# Substitutions in a nanobody against a family 2 glycosyl transferase

The target is a family 2 glycosyl transferase from Bacteroidota.

Target sequence: MFGRLFRRRIKLSYGITVCNEADELERLLSFLVQQKDRQDEILILQDSTKADKRVADVIDKYRGTLIVKQQKLNNDFATFKNNLIDMASGDYLFQIDADELPAEKLIQNIKRELIKHTKSDCFAVPRVNLVEGLTKEFIDKWNWDVDAKGRINFPDYQLRIFKLNNSIAWKNKVHEELTGFQHCQYLPSANEDFCLIHSKDIDRQKRQNDFYDTL

Starting nanobody, numbered sequentially along the chain: QVQLVESGGGLVQAGGSLRLSCAASGSRSRLYIMGWYRQAPGKQRELVAAILRSGIKDYADSVKGRFTISRGNAKNTVYLQMNSLSVEDTAVYYCAATFKATGDSTPGEEDYDYWGQGTQVTVSS

Predicted structure:
């Protein structure tokens, strides 16, 4: 009984960062609008370095359910992500990249996990990474482990859920790290129920890796 | 067989710094977690810092802000940068690692399959 009452009082801020991922964003927004609790909010922080009409059209389609801000990234990932924190009014922020999709059971059960671990102020989320067209050449180039299911570096835990308490923030312009938390709980990864799903093709992966190499 | 080799220990004055290194040999695969434990005379071995393959770092409360764990460019190499050392940091420091991802819990000491021989760190007042 306490778990249900406590769950209804927890407000989640789903914070999405986006640049040019219009189709992926629409898939994610359609999913979150259906799956989130009514009190929860959806935040969009769009990298405005290059205007993307298709992303703008998706945002406009969902405008009534979103809180939206644009900001230039300026190669400062910590400042960008901290602007997302500043937009949020929930008890916890759940950061999701526009090209990720949470498992349905993750959204359905996350507040139960938060209640179960009240002393934790940060939660690591397992992530399934799949790259269509991945070859042994690129696996070796990028020094990745790939399991029998084709999952790259699984469970690839990411610090994505944390209390909005003025102490937790991102640091470092590149290779940003979450700081200020006291205790991190790892969500289960024995199956994919608590995973973020992250799929892309090899050409997109090459562009992203090349970009990070320039920083 | 995976072997862990530590280096960088020694004697340092309080307030000083040391950098420990650990390299794993005998494996082509990236270790899931690598970390540092320490044991002072007459005390239980305790976690100092650990780093997951994903880059997530964990620190003991006693070293937060002073110590930094990082991965090196070489596969399965980890460093521990120790700043603002005090006499209470005197211990044998052990590198530890495992390939096994634990499903729903933070790895405990018992979950580490490979251990180095240890390197002595002595902080003089």

Every structure and binding outcome here is a computed prediction, not a measurement.

## Step 1: G103N

Problem: With the starting design as the baseline, what happens when Gly103 in the binder's CDR3 becomes asparagine?

Solution: Predicted affinity decreases sharply, and the baseline stands. The backbone of Gly103 hydrogen-bonds to target Tyr157, whereas the variant cannot be placed reliably on the target. Glycine takes little room and allows unusual backbone angles, either of which may help the loop approach.

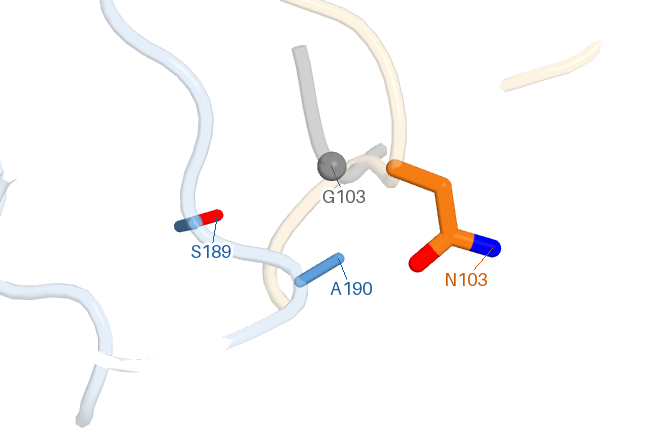
G103N near target Ser189 and Ala190, with the old side chain in gray, the new one in orange and target residues in blue. The close-ups each come from a single predicted structure, whose polar contacts are dashed; the text follows the consensus of the predictions, so the two can differ.

## Step 2: S29Y+A101F

Problem: The binder gains aromatic rings, tyrosine for Ser29 in CDR1 and phenylalanine for Ala101 in CDR3. How does it fare?

Solution: It ranks far lower, and neither substitution is kept. Ser29 only grazes target Asp145, while Ala101 rests against target Pro155. With the rings present, no dependable binding geometry emerges. Phenylalanine may be too large for a spot that suits a methyl group, but the tyrosine could also be responsible.

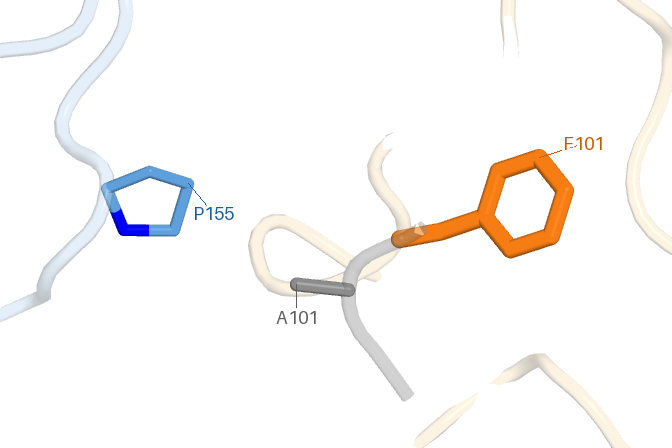
A101F beside target Pro155.

## Step 3: R53I+I56M

Problem: In the binder's CDR2, Arg53 becomes isoleucine and Ile56 becomes methionine. Which way does the prediction move?

Solution: Predicted affinity is much lower, so the baseline stays. Arg53 forms a salt bridge with target Asp145, lies against Asn153 and hydrogen-bonds to the Phe154 backbone. Binder Ile56 covers the target strand from Tyr157 to Leu159. The variant's placement is uncertain. Isoleucine cannot make arginine's polar bonds, and methionine trades a branched shape for a flexible one, so both may contribute.

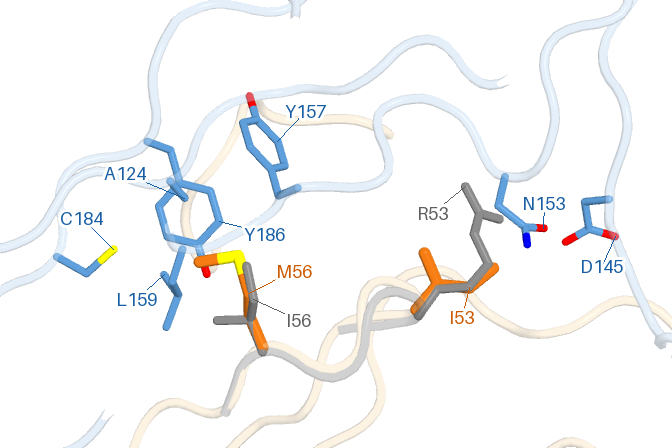
R53I+I56M overlaid on the baseline pose, with target Asp145, Asn153, Tyr157 and Leu159.

## Step 4: L52E

Problem: What follows when glutamate replaces Leu52 in the binder's CDR2?

Solution: Predicted affinity decreases greatly, and leucine is retained. Leu52 sits against target Tyr157 and Tyr186, while the variant has no clear bound arrangement. A carboxylate is costly to remove from water, and these rings probably offer it little in return.

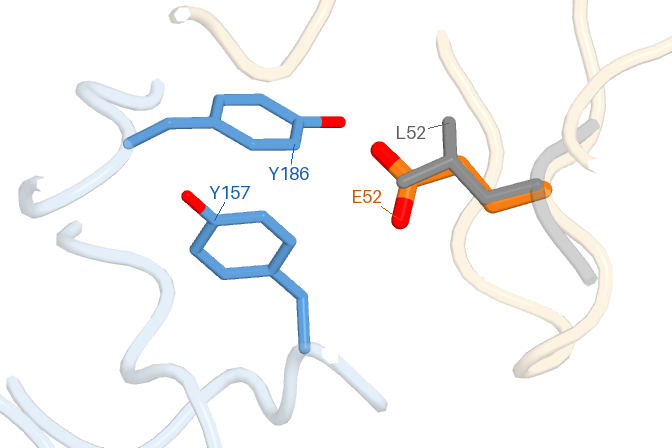
L52E superimposed on the baseline pose beside target Tyr157 and Tyr186.

## Step 5: R28S+S29R

Problem: Neighbors in the binder's CDR1 trade places, Arg28 becoming serine and Ser29 arginine. Does the order matter?

Solution: Predicted affinity is much higher, and this variant becomes the baseline. Before the swap, Arg28 has no lasting target contact and Ser29 just brushes target Asp145. Afterward, Ser28 lightly meets target Asn143, and Arg29 forms a salt bridge with Asp145. Net charge is unchanged, so the likely gain is a positive charge placed within reach of a partner, although neither substitution is tested alone.

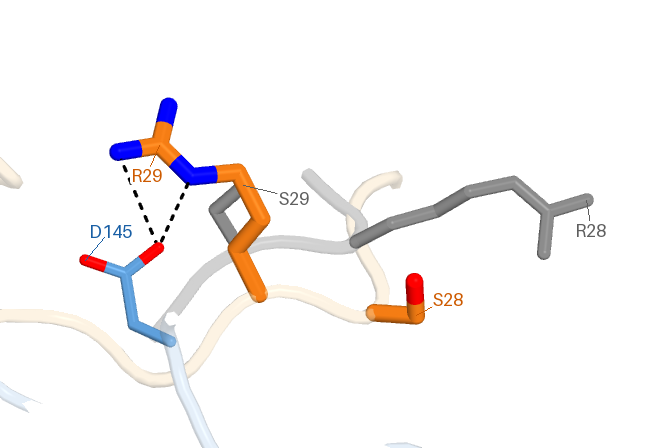
R28S+S29R with target Asp145.

## Step 6: R29F+R30H

Problem: Suppose the binder's CDR1 takes phenylalanine for Arg29 and histidine for Arg30. What do you expect?

Solution: The variant ranks far lower, and both arginines stay. In the baseline, Arg29 pairs with target Asp145, while Arg30 leans on target Asn143 and hydrogen-bonds to its backbone. No reliable complex is predicted for the variant. Phenylalanine is uncharged and histidine is short and mostly neutral, so lost charge or reach at either position could explain this.

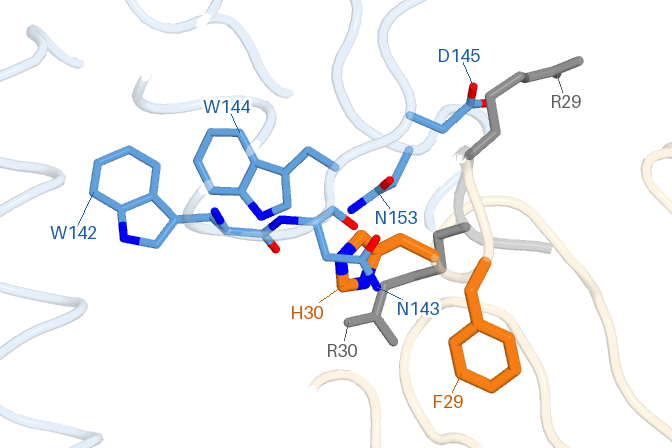
R29F+R30H laid over the baseline pose, near target Trp142, Asn143, Trp144 and Asp145.

## Step 7: R53L

Problem: How does the binder respond when Arg53 in CDR2 becomes leucine, with nothing else changed?

Solution: Its predicted affinity decreases, and the substitution is dropped. Leu53 still contacts target Asn153, but the salt bridge to Asp145 and the hydrogen bonds to the Asn153 and Phe154 backbones disappear. This suggests that arginine's charged, hydrogen-bonding tip supplies something that nonpolar contact cannot replace.

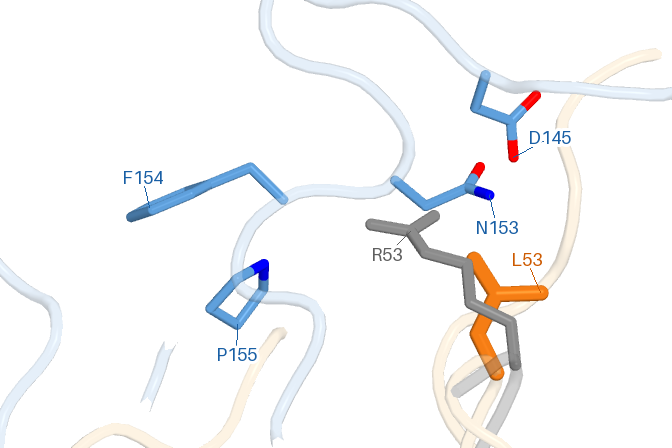
R53L among target Asp145, Asn153, Phe154 and Pro155.

## Step 8: G103T+D104Y

Problem: In the binder's CDR3, threonine replaces Gly103 and tyrosine replaces Asp104. Where does this pair rank?

Solution: It ranks lower, leaving the baseline in place. In this baseline, the Gly103 backbone hydrogen-bonds to target Tyr157 and Ser189. Thr103 loses those bonds and rests against target Ala190. Binder position 104 contacts target Pro188 with either side chain. The missing bonds point toward threonine as the cause, though tyrosine may share in it.

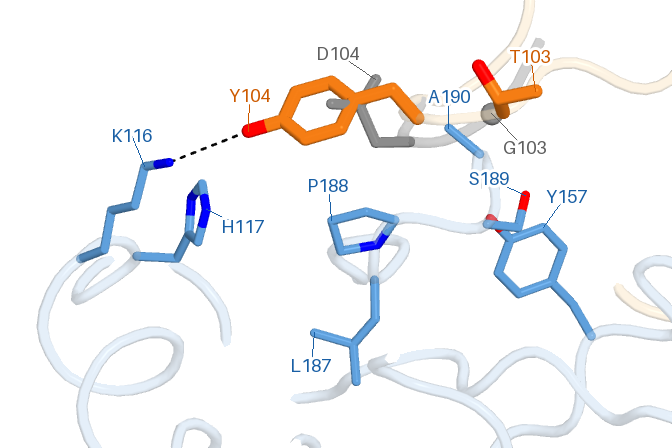
G103T+D104Y near target Tyr157, Pro188, Ser189 and Ala190.

## Step 9: S105A

Problem: Alanine removes the hydroxyl of Ser105 in the binder's CDR3. What is the effect?

Solution: Predicted affinity is essentially unchanged, and the baseline keeps serine. Ser105 makes only glancing contact with target Tyr186, and Ala105 has no persistent partner. The hydroxyl appears to add little at this edge of the interface.

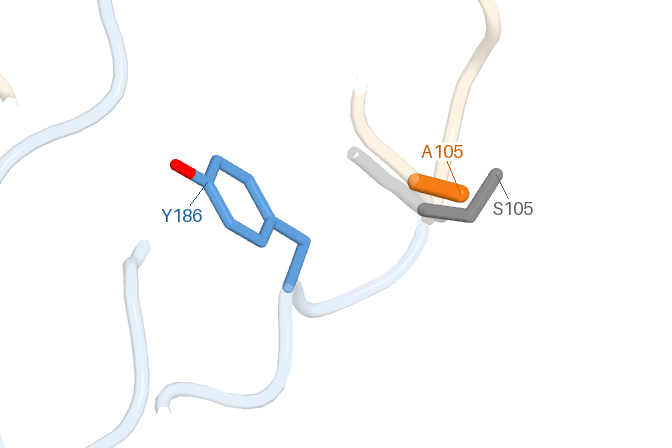
S105A beside target Tyr186.

## Step 10: S28W+G103L

Problem: What if the binder carries tryptophan for Ser28 in CDR1 and leucine for Gly103 in CDR3?

Solution: Predicted affinity is lower, and neither is carried forward. Trp28 gives up serine's light contact with target Asn143 and finds no stable replacement. Leu103 lies against target Tyr157 and Tyr186 and keeps the backbone hydrogen bond to Ser189, but not the one to Tyr157.

Elsewhere, binder Arg29 and Arg53 lose their salt bridges to target Asp145, and Arg53 loses its bond to the target's Asn153 backbone. Added bulk at either site may shift the binder enough to disturb other contacts.

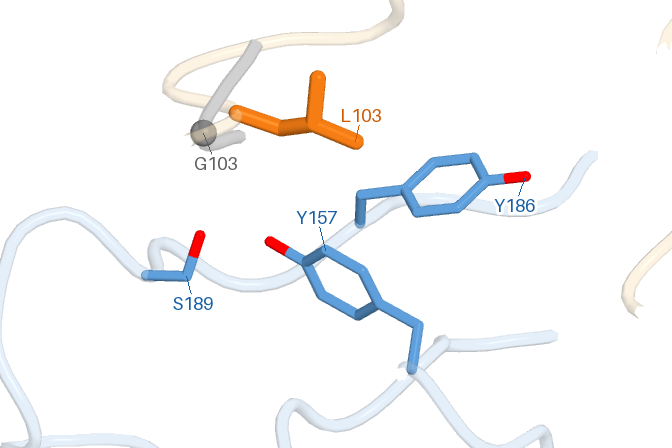
G103L with target Tyr157, Tyr186 and Ser189.

## Step 11: I56A

Problem: Ile56 in the binder's CDR2 is shortened to alanine. What happens?

Solution: Predicted affinity decreases steeply, so isoleucine remains. Ile56 lies across target Tyr157, Gln158 and Leu159, whereas the alanine variant has no well-defined position on the target. A methyl group is probably too small to cover this strand, which implies that isoleucine's nonpolar bulk helps anchor the binder.

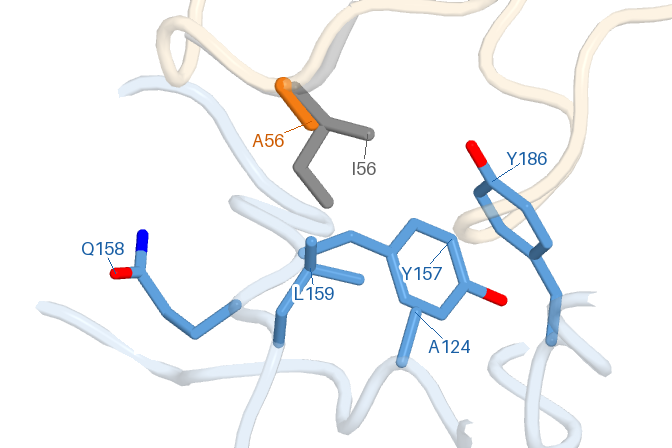
I56A overlaid on the baseline pose, facing target Tyr157, Gln158, Leu159 and Tyr186.

## Step 12: L52F+S54E

Problem: Within the binder's CDR2, Leu52 becomes phenylalanine and Ser54 becomes glutamate. How does this compare with the baseline?

Solution: The variant ranks lower and is set aside. Phe52 keeps leucine's contact with target Tyr186 but loses Tyr157. Like serine, Glu54 touches target Asp156 and hydrogen-bonds to the Tyr157 backbone. It adds packing against Tyr157 and a bond to the Asp156 backbone, but brings its negative charge close to that aspartate.

Binder Ile56 also exchanges target Gln158 for Tyr186, while binder Lys57 and Lys75 lose packing against target Glu177 and Asn143, respectively. Repulsion, altered fit or both may outweigh the added contacts.

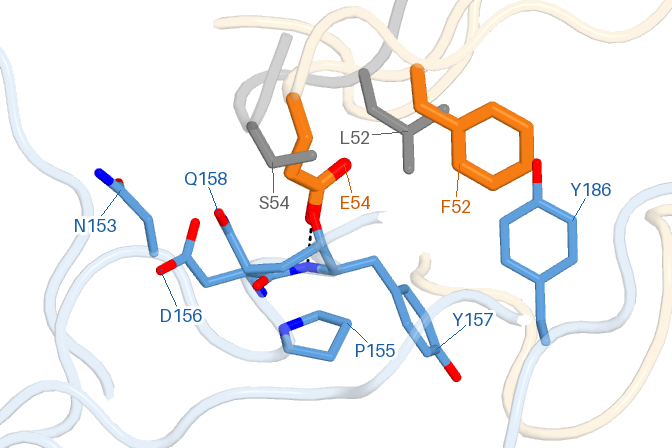
L52F+S54E near target Asp156, Tyr157, Gln158 and Tyr186.

## Step 13: T106M

Problem: What comes of replacing Thr106 in the binder's CDR3 with methionine?

Solution: Predicted affinity increases, and T106M joins the baseline. Threonine and the longer, less polar methionine both merely skim target Tyr186, so the local contacts do not explain the gain. Lys75 in the binder's framework acquires a hydrogen bond to the backbone of target Asp140, which could reflect a small change in seating.

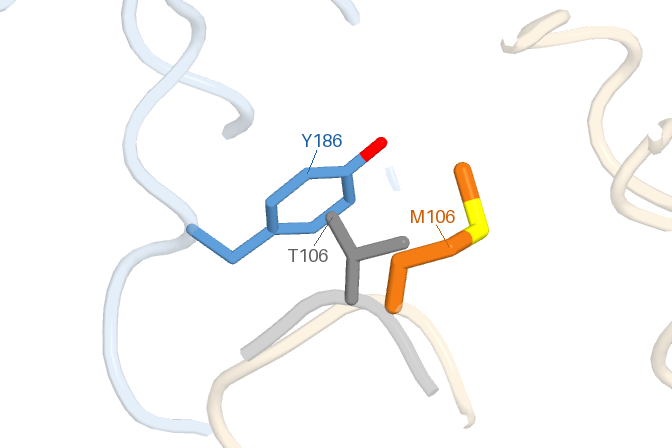
T106M beside target Tyr186.

## Step 14: S54F

Problem: Phenylalanine takes the place of Ser54 in the binder's CDR2. What is your prediction?

Solution: The variant ranks far lower, and serine stays. Ser54 nestles against target Asp156 and Tyr157 and hydrogen-bonds to the Tyr157 backbone. With phenylalanine, the complex is no longer predicted with confidence. Serine and glutamate can both bond to the backbone here, while a rigid ring lacks a polar group and may crowd the site.

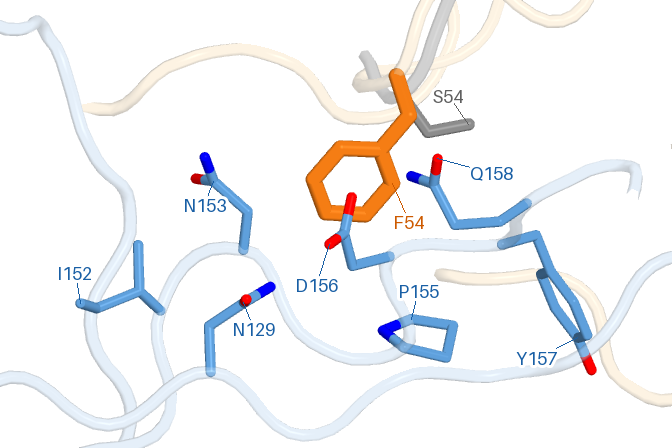
S54F superimposed on the baseline pose, with target Pro155, Asp156, Tyr157 and Gln158.

## Step 15: L52V

Problem: How does the ranking respond when Leu52 in the binder's CDR2 becomes valine, one carbon smaller?

Solution: The variant ranks much lower and is not kept. In this baseline Leu52 only brushes target Tyr157 and Tyr186, and Val52 brushes Tyr186 alone. The wider losses are more telling: the hydrogen bond from the binder's Ser28 backbone to target Asn143, the packing of Arg53 against target Asp145, and the bond from Lys75 to the target's Asp140 backbone. Leucine may help set the binder's orientation despite its light contact.

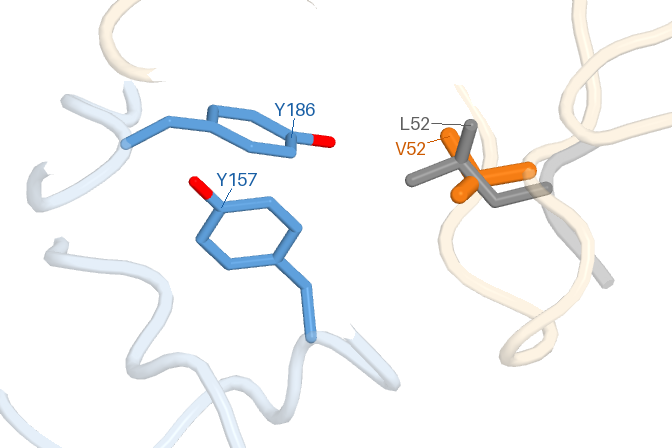
L52V with target Tyr157 and Tyr186.

## Step 16: R30K+R53K

Problem: Lysine replaces both Arg30 in the binder's CDR1 and Arg53 in CDR2. What results?

Solution: Predicted affinity is far lower, and the arginines are retained. Arg30 rests on target Asn143, and Arg53 links target Asp145 with the Asn153 and Phe154 backbones. The lysine variant finds no convincing binding mode. Lysine preserves charge but lacks arginine's flat, branched set of hydrogen-bond donors, so charge alone seems insufficient at one or both positions.

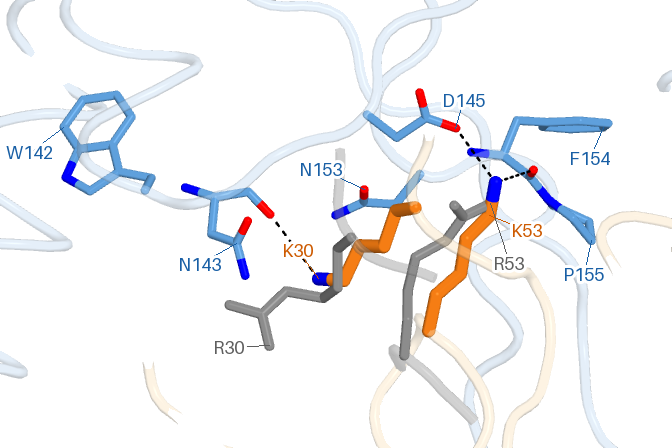
R30K+R53K near target Asn143, Asp145, Asn153 and Phe154.

## Step 17: L52Y

Problem: What happens when Leu52 in the binder's CDR2 becomes tyrosine?

Solution: Predicted affinity decreases markedly, and the baseline holds. Leucine lightly touches target Tyr157 and Tyr186, while the variant's position is too uncertain to assign contacts. Taken with glutamate, valine and the paired phenylalanine substitution, this suggests a preference for leucine's particular size and shape as well as its nonpolar character.

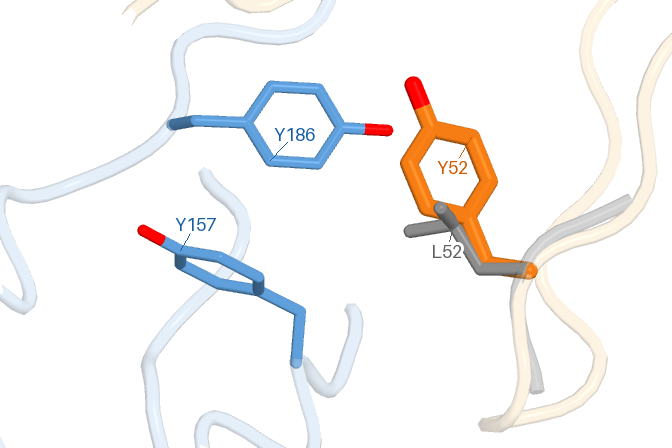
L52Y laid over the baseline pose beside target Tyr157 and Tyr186.

## What this target wants from a binder

The best design overall carries R28S+S29R+T106M. It ranks far higher than the start, and its interface is confidently predicted.

Final sequence: QVQLVESGGGLVQAGGSLRLSCAASGSSRRLYIMGWYRQAPGKQRELVAAILRSGIKDYADSVKGRFTISRGNAKNTVYLQMNSLSVEDTAVYYCAATFKATGDSMPGEEDYDYWGQGTQVTVSS

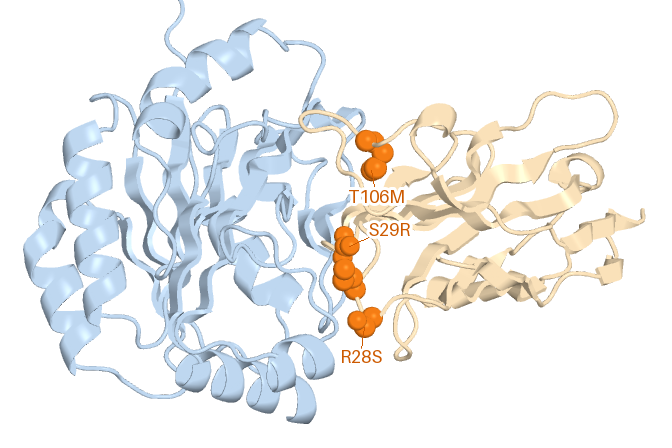
The whole final complex, with the target in pale blue, the binder in pale orange and the side chains that differ from the start as orange spheres.

The predictions favor arginine at binder positions 29 and 53, where both reach target Asp145 and Arg53 also bonds to nearby target backbone. Binder Arg30, against target Asn143, is worth keeping, although it is varied only in pairs. In CDR2, the preferred residues are leucine at 52, a small polar serine at 54, and isoleucine at 56 to cover the target strand from Tyr157 to Leu159.

In CDR3, the predictions favor glycine at 103, whose backbone bonds to target Tyr157 and Ser189, and probably a small residue at 101 against target Pro155. Methionine at 106 helps for reasons that remain unclear, and 105 accepts serine or alanine. Binder Tyr32, Lys57 and Lys75 also contact the target, but no step tests them.

The predictions argue against removing the contacting arginines, shrinking Ile56, reshaping Leu52 or enlarging Ser54 and Gly103, and possibly against negative charge beside target Asp156. Higher predicted affinity goes with well-placed positive charge around a closely fitted CDR2.